The target is diaminopimelate epimerase from Aerococcaceae.

Target sequence: MPTQYTYTVEPHHSAAVIGSGGLDVLSTPMLIAYMENAAYLTCQEQLDDTQSTVGAQFSIQHLAPSAIQDTITVIIDYIRHEARQYYFELSAHDSNGKIATANHTRVVINKDKFMARIKT

Starting nanobody, numbered sequentially along its chain: QVQLQESGGGLVQAGGSLRLSCAASGRTSSIYAMGWFRQAPGKEREFVAAIIWANGQTNYADSVKGRFTISRDNAKNTVYLQMNSLKPEDTAVYYCAAITPGPNGLLDAYWGQGTQVTVSS

Here is the predicted structure of the unmutated complex.
Amino acid sequence: MPTQYTYTVEPHHSAAVIGSGGLDVLSTPMLIAYMENAAYLTCQEQLDDTQSTVGAQFSIQHLAPSAIQDTITVIIDYIRHEARQYYFELSAHDSNGKIATANHTRVVINKDKFMARIKT
Amino acid sequence: QVQLQESGGGLVQAGGSLRLSCAASGRTSSIYAMGWFRQAPGKEREFVAAIIWANGQTNYADSVKGRFTISRDNAKNTVYLQMNSLKPEDTAVYYCAAITPGPNGLLDAYWGQGTQVTVSS
């Protein structure tokens, strides 16, 4: 499978719509969501349906703005699986070049056990 | 999932006012935000205004700031767009949007069918 994932900047992913800023450009929270989705999907390719991963750490440098309707490519630059953790280095690009770099950690969990602790 | 019903469009003279309404029904408990977009012939759909459902924060496109006001009625799951000092440039189909969580942690939008606003000079 690809080491990269693509996303379209939907009109409702803007800072102005989601309230993280006032401008009609891709919001940082939604860019983080794209990058975390890419990492999540990468982990799920290696896990069975009883397992999932949850995010434990995320740091981002959002280096450049992106226009509504542009295409964002998220690249898995580095991945390491050690014990029950996945460590990621990610980058994101729009049609004009690199827009972000990030570090991200995900923890493997059993879905039913994890949800049972929350719902009690 | 979420159904949206817009109303209030029509023909108005420049300098006039209109009030748009958009009622949400269906699975409305997950609405994060609602907003208005517009599309003039031959142009892309553009942002007009949005309101965050939980705290009432509003944002506006620069082209409408000071003239348009978005507001909400929580009990009716309804948003309004009060449009004052209308200009011919405001002529467009106005679309209501409801922003909800979607699969994979991204936000999805549900769109209304649109209501025509025509501002004559």

All structures and outcomes here are computed rather than measured, with each effect judged by comparing predicted interfaces.

What does L107F do in the binder's CDR3 loop?

Result: The mutant ranks about the same as the starting design and is not kept. The binder's Leu107 hydrogen-bonds through its backbone to target His12 and His13 and rests against target Met30. Phenylalanine preserves all of this and also reaches target Ile18. The site appears to have room for an aromatic ring, although the added contact brings no clear advantage here.

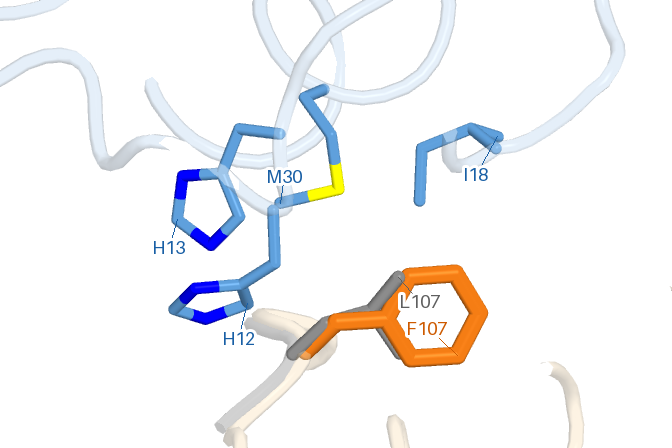
L107F, with the old side chain in gray, the new one in orange, and target His12, His13, Ile18 and Met30 in blue. Throughout, dashed lines are the polar contacts of just the one model drawn; the text follows the consensus of the predictions, so the two can differ.

How does the design respond to N59L in CDR2?

Result: It ranks far worse. The binder's Asn59 lies against target Ala16 and hydrogen-bonds to its backbone. With leucine there, the nanobody cannot be placed on the target with confidence. Leucine is close to asparagine in size but has no amide, so a likely explanation is that it leaves a polar backbone group on the target without a partner.

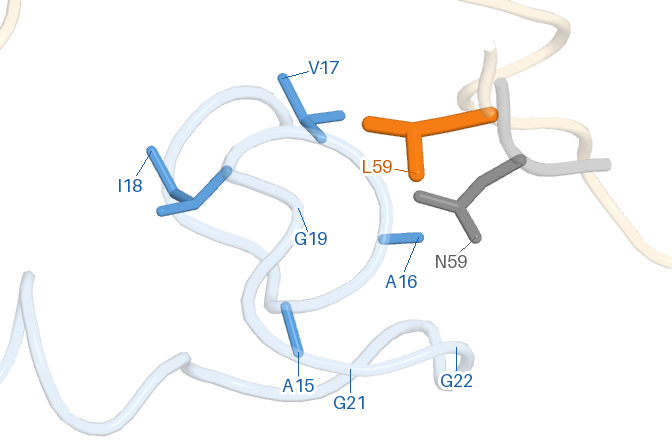
N59L beside the target stretch from Ala15 to Gly19, along with Gly21 and Gly22.

What happens with Y32F+I99L, in CDR1 and CDR3?

Result: The pair is predicted to impair binding severely. The binder's Phe32 still touches target Ile18, but without the tyrosine hydroxyl it loses the hydrogen bond to that residue's backbone. Leu99 meets target His12 and Val17 as isoleucine does, while the binder's framework residue Phe47 loses contact with target Asp24. The missing hydrogen bond is a plausible cost, but this mutant alone cannot divide the blame between the mutations.

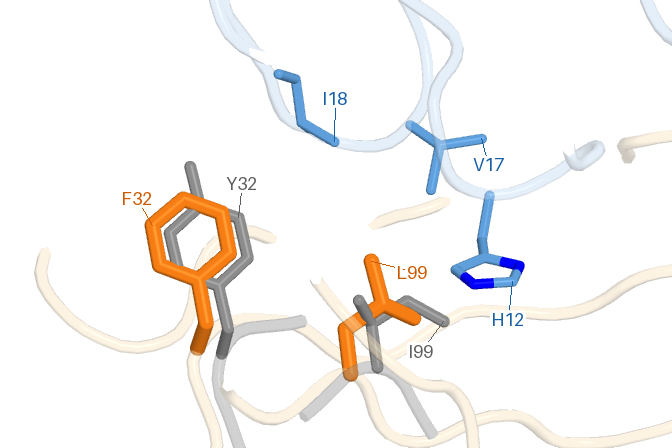
Y32F+I99L with target His12, Val17 and Ile18.

What about L107Y+A109Y, which puts two tyrosines into CDR3?

Result: This mutant ranks far worse. In the starting design, the binder's Leu107 and Ala109 both make backbone hydrogen bonds to target His12, and Leu107 also bonds to target His13. The mutant has no reliable bound arrangement, so its contacts cannot be read. Both side chains grow, and either could crowd the loop away from the histidines.

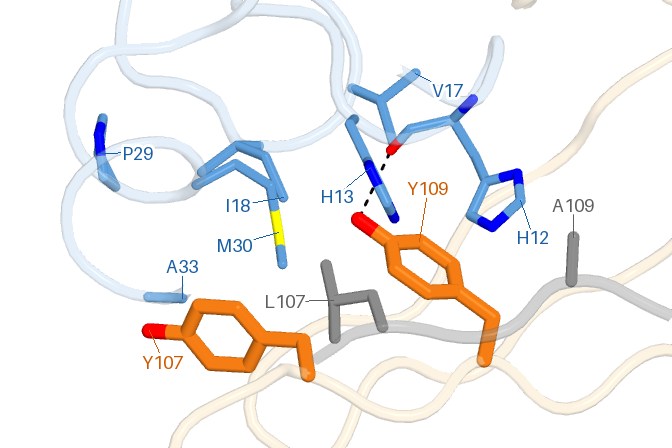
L107Y+A109Y among target His12, His13, Val17, Ile18 and Met30.

How does I99L fare by itself?

Result: It ranks worse. Either side chain at this CDR3 position contacts target His12 and Val17, and the mutant even adds a contact between binder Phe37 and target Val17. The contacts therefore do not explain the drop, though isoleucine's branching near the backbone may fit better. The penalty is smaller than for Y32F+I99L, suggesting that removing the Tyr32 hydroxyl does further harm in that pair.

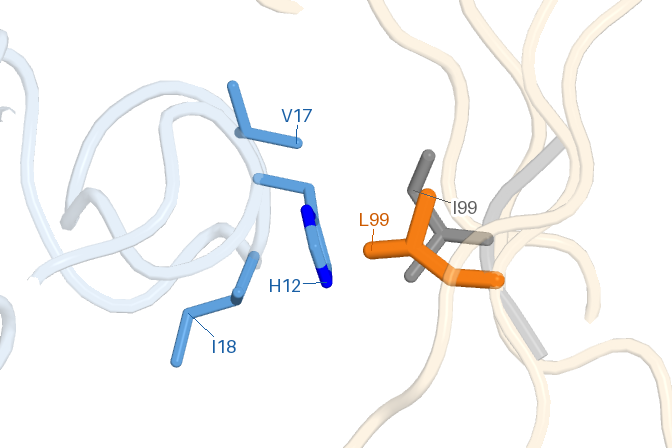
I99L next to target His12, Val17 and Ile18.

What follows from D108K, a charge reversal in CDR3?

Result: Predicted binding is essentially unchanged, and the mutation is not carried forward. The binder's Asp108 only grazes target His12, and lysine does likewise. Since opposite charges fare alike, this side chain probably contributes little to the interface, even though both its neighbours engage the target.

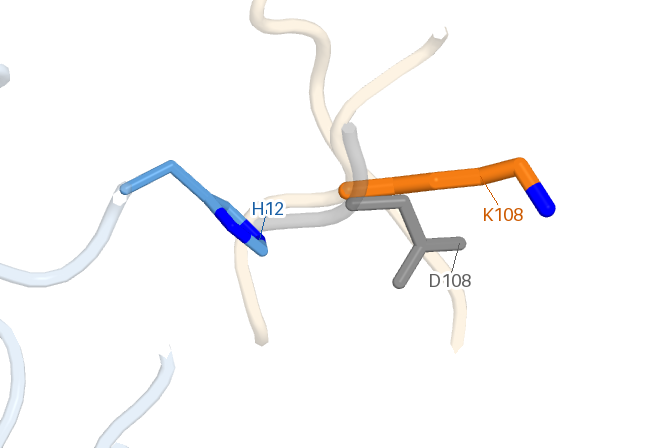
D108K near target His12.

What is the effect of N104G, which removes a CDR3 side chain?

Result: The ranking stays about level, so the starting design remains the best design so far. The binder's Asn104 makes only glancing contact with target Asn37 and Tyr40, and glycine is just as loosely associated with target Ala33 and Asn37. There seems to be little interaction to lose, and glycine's flexibility brings no evident gain.

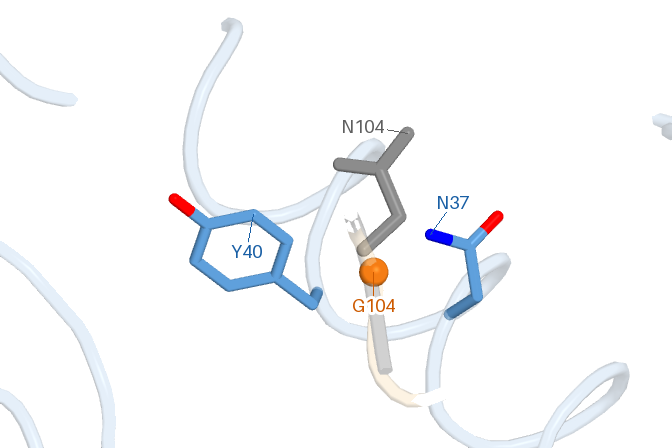
N104G with target Asn37 and Tyr40.

How does Y32I+N104M, in CDR1 and CDR3, compare?

Result: The combination is predicted to impair binding. Isoleucine at binder position 32 has no consistent contact with the target, giving up both the packing and the hydrogen bond that tyrosine makes with target Ile18. The binder's Gln57 also loses its hydrogen bond to the backbone of target Gly19. Met104 stays peripheral, brushing target Asn37 and Leu41. The contacts point toward Y32I as the likelier cause, although neither mutation is tested alone.

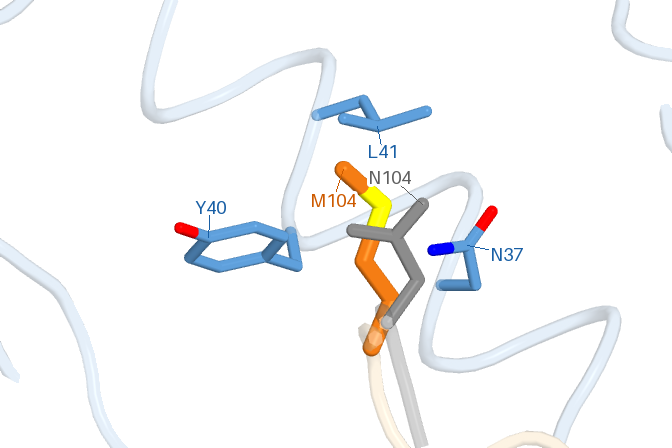
N104M with target Asn37, Tyr40 and Leu41.

What comes of I52L+N59W in CDR2?

Result: The design ranks far worse. Before the change, binder Ile52 sits against target Ile18 and Gly19, and binder Asn59 bonds to the backbone of target Ala16. Afterwards, the prediction settles on no trustworthy placement. As with N59L, a hydrophobic side chain replaces the small amide, which fits a need for asparagine there, but I52L may share responsibility.

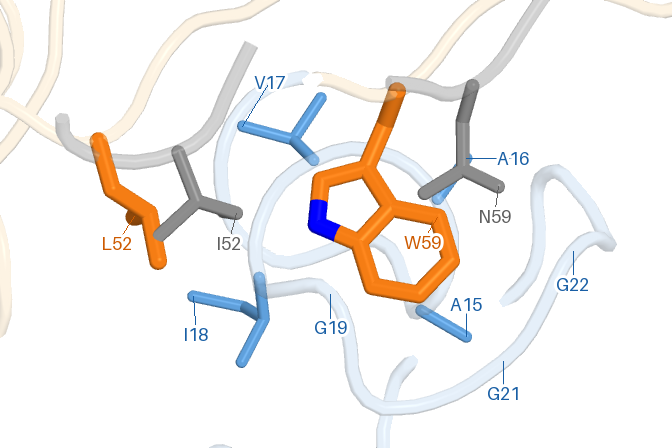
I52L+N59W along target Ala16, Val17, Ile18 and Gly19.

What does A109Y do on its own?

Result: It is predicted to impair binding greatly. The binder's Ala109 tucks against target His12 and hydrogen-bonds to it through the backbone, whereas the tyrosine mutant yields no dependable complex. A large ring probably cannot fit where CDR3 runs so close to the target. This mutation is enough to produce a drop like that of L107Y+A109Y, so that pair says little about tyrosine at position 107.

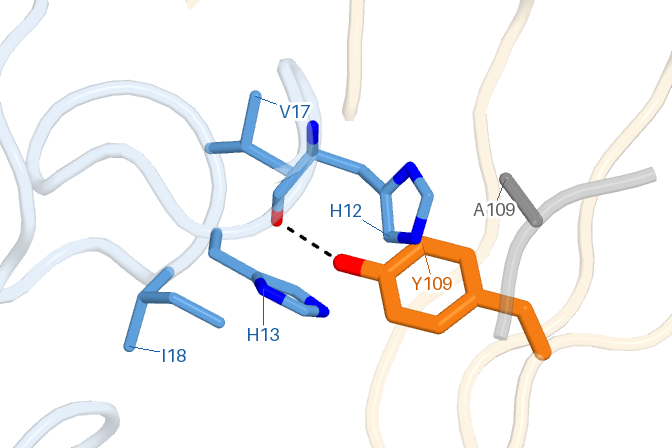
A109Y with target His12, His13, Val17 and Ile18.

Where does I52P, in CDR2, leave the design?

Result: It ranks worse. Proline retains the contacts of binder Ile52 with target Ile18 and Gly19, and binder Phe37 gains one with target Val17, but the hydrogen bond from binder Gln57 to the Gly19 backbone disappears. Proline restricts the chain and has no backbone NH, so it may shift CDR2 unfavorably even while touching the same residues.

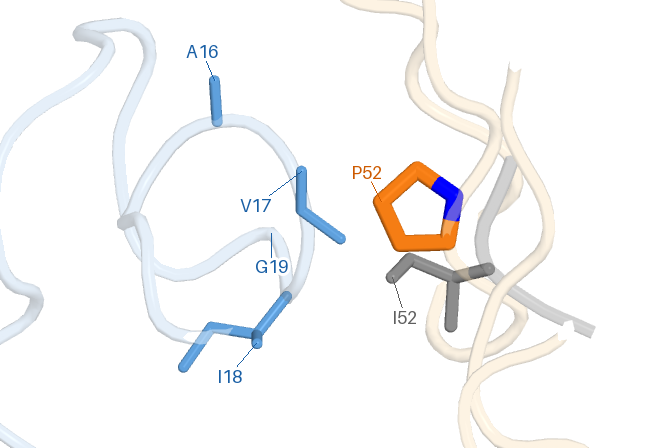
I52P facing target Ala16, Val17, Ile18 and Gly19.

And how does A109P fare in CDR3?

Result: This mutation is predicted to impair binding, and the starting design still stands. Proline stays in contact with target His12 but loses alanine's backbone hydrogen bond to it, as expected of a residue with no NH to donate. The binder's Ile99 also parts from target Val17. The damage is milder than with tyrosine, perhaps because compact proline still fits while disturbing the loop.

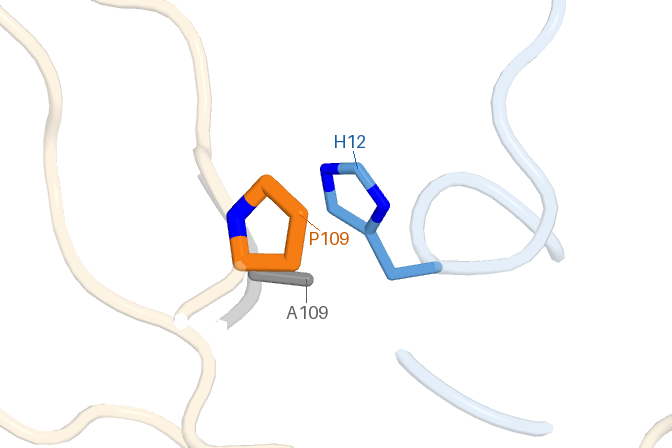
A109P against target His12.

What happens with A50P, at the start of CDR2?

Result: The mutant ranks better and becomes the best design so far. Like alanine, the binder's Pro50 rests on target Val17, and the differences appear around it. Binder Phe37 gains contacts with target His12 and Val17. Meanwhile binder Ile52 and Gln57 lose their respective contact and hydrogen bond with target Gly19, and binder Asn59 stops packing against target Ala16 while keeping its hydrogen bond.

One reading is that the nanobody settles differently, trading contact at Gly19 for a closer fit of its framework. The contact between Phe37 and Val17 cannot be the whole explanation, since it also appears with I99L and I52P, which rank worse.

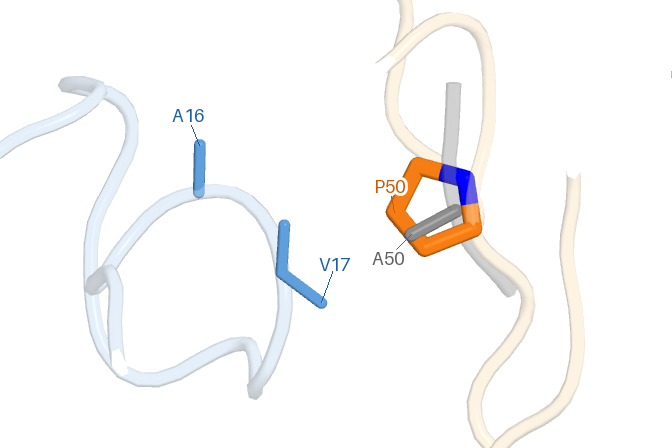
A50P with target Ala16 and Val17.

With A50P in place, what does L106I do in CDR3?

Result: It is predicted to improve binding and joins A50P in the best design so far. The binder's Leu106 occupies a largely hydrophobic patch formed by target Tyr7, Met30, Ala33 and Tyr34. Isoleucine keeps Tyr7, Ala33 and Tyr34 but exchanges Met30 for Asn37, farther along the target helix. The two side chains are equal in size and similarly nonpolar, so the gain probably comes from shape.

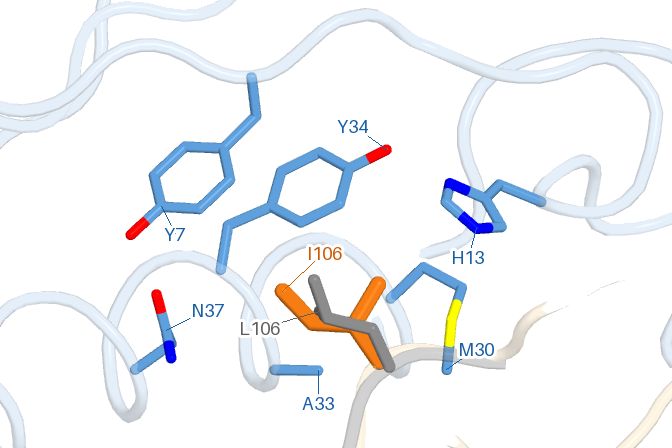
L106I among target Tyr7, Met30, Ala33, Tyr34 and Asn37.

What does adding A54S+L107F to A50P+L106I do?

Result: The design ranks better, and both mutations are kept. Neither alanine nor serine at binder position 54, in CDR2, makes lasting contact with the target. In CDR3, Phe107 retains the backbone hydrogen bonds to target His12 and His13 and lies against target Ile18 and Met30, both of which Leu107 already reaches in this background. The contacts thus leave the gain unexplained. The ring might fill the space more fully, but L107F alone makes no clear difference in the starting design and A54S is never isolated, so neither can take the credit.

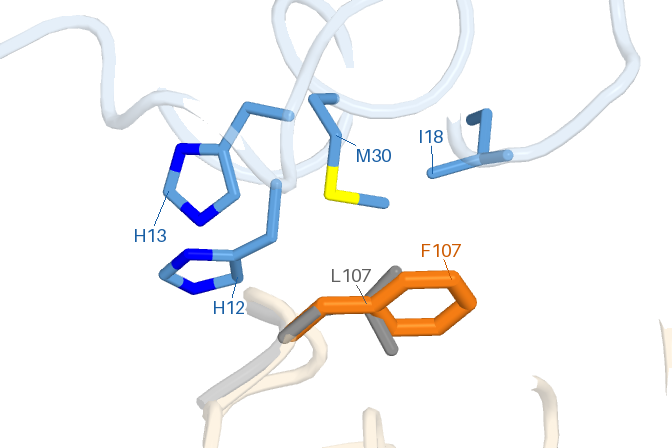
L107F with target His12, His13, Ile18 and Met30.

The best design overall carries A50P+A54S+L106I+L107F. It ranks far better than the starting nanobody, and its interface is predicted with confidence.

Final sequence: QVQLQESGGGLVQAGGSLRLSCAASGRTSSIYAMGWFRQAPGKEREFVAPIIWSNGQTNYADSVKGRFTISRDNAKNTVYLQMNSLKPEDTAVYYCAAITPGPNGIFDAYWGQGTQVTVSS

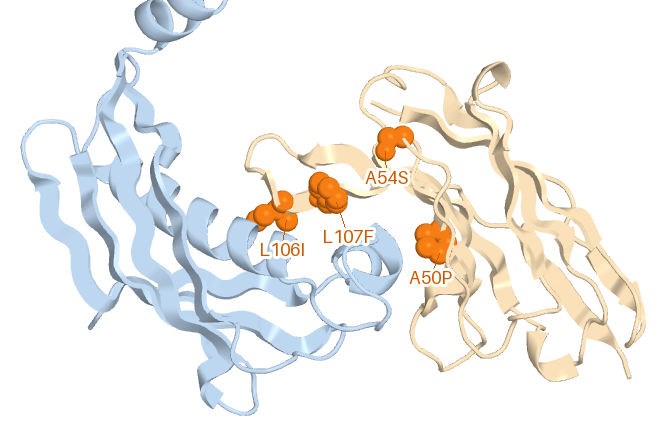
The whole final complex, with the target in pale blue, the binder in pale orange and the side chains that differ from the start as orange spheres.

What does this target want from a binder?

The predictions favor a mostly hydrophobic surface around target His12, Val17 and Ile18, with polar side chains placed to meet the target's backbone. On the binder, framework Phe37 and Phe47 supply packing alongside proline at 50 and isoleucines at 52 and 99. Tyr32 and Asn59 provide the hydrogen bonds to the backbone of target Ile18 and Ala16, respectively. In CDR3, the favored residues are isoleucine at 106 for the patch around target Tyr7 and Tyr34, leucine or phenylalanine at 107 with its backbone bonded to target His12 and His13, and a small alanine at 109. Ala109 still touches His12 in the final model, although its hydrogen bond is no longer seen.

The predictions argue against hydrophobic replacements for binder Asn59, leucine at 99, proline at 52, and tyrosine or proline at 109. Giving up Tyr32 also looks costly, though that evidence comes only from paired mutations. Binder positions 104 and 108 appear tolerant, with little to gain from the changes tried there.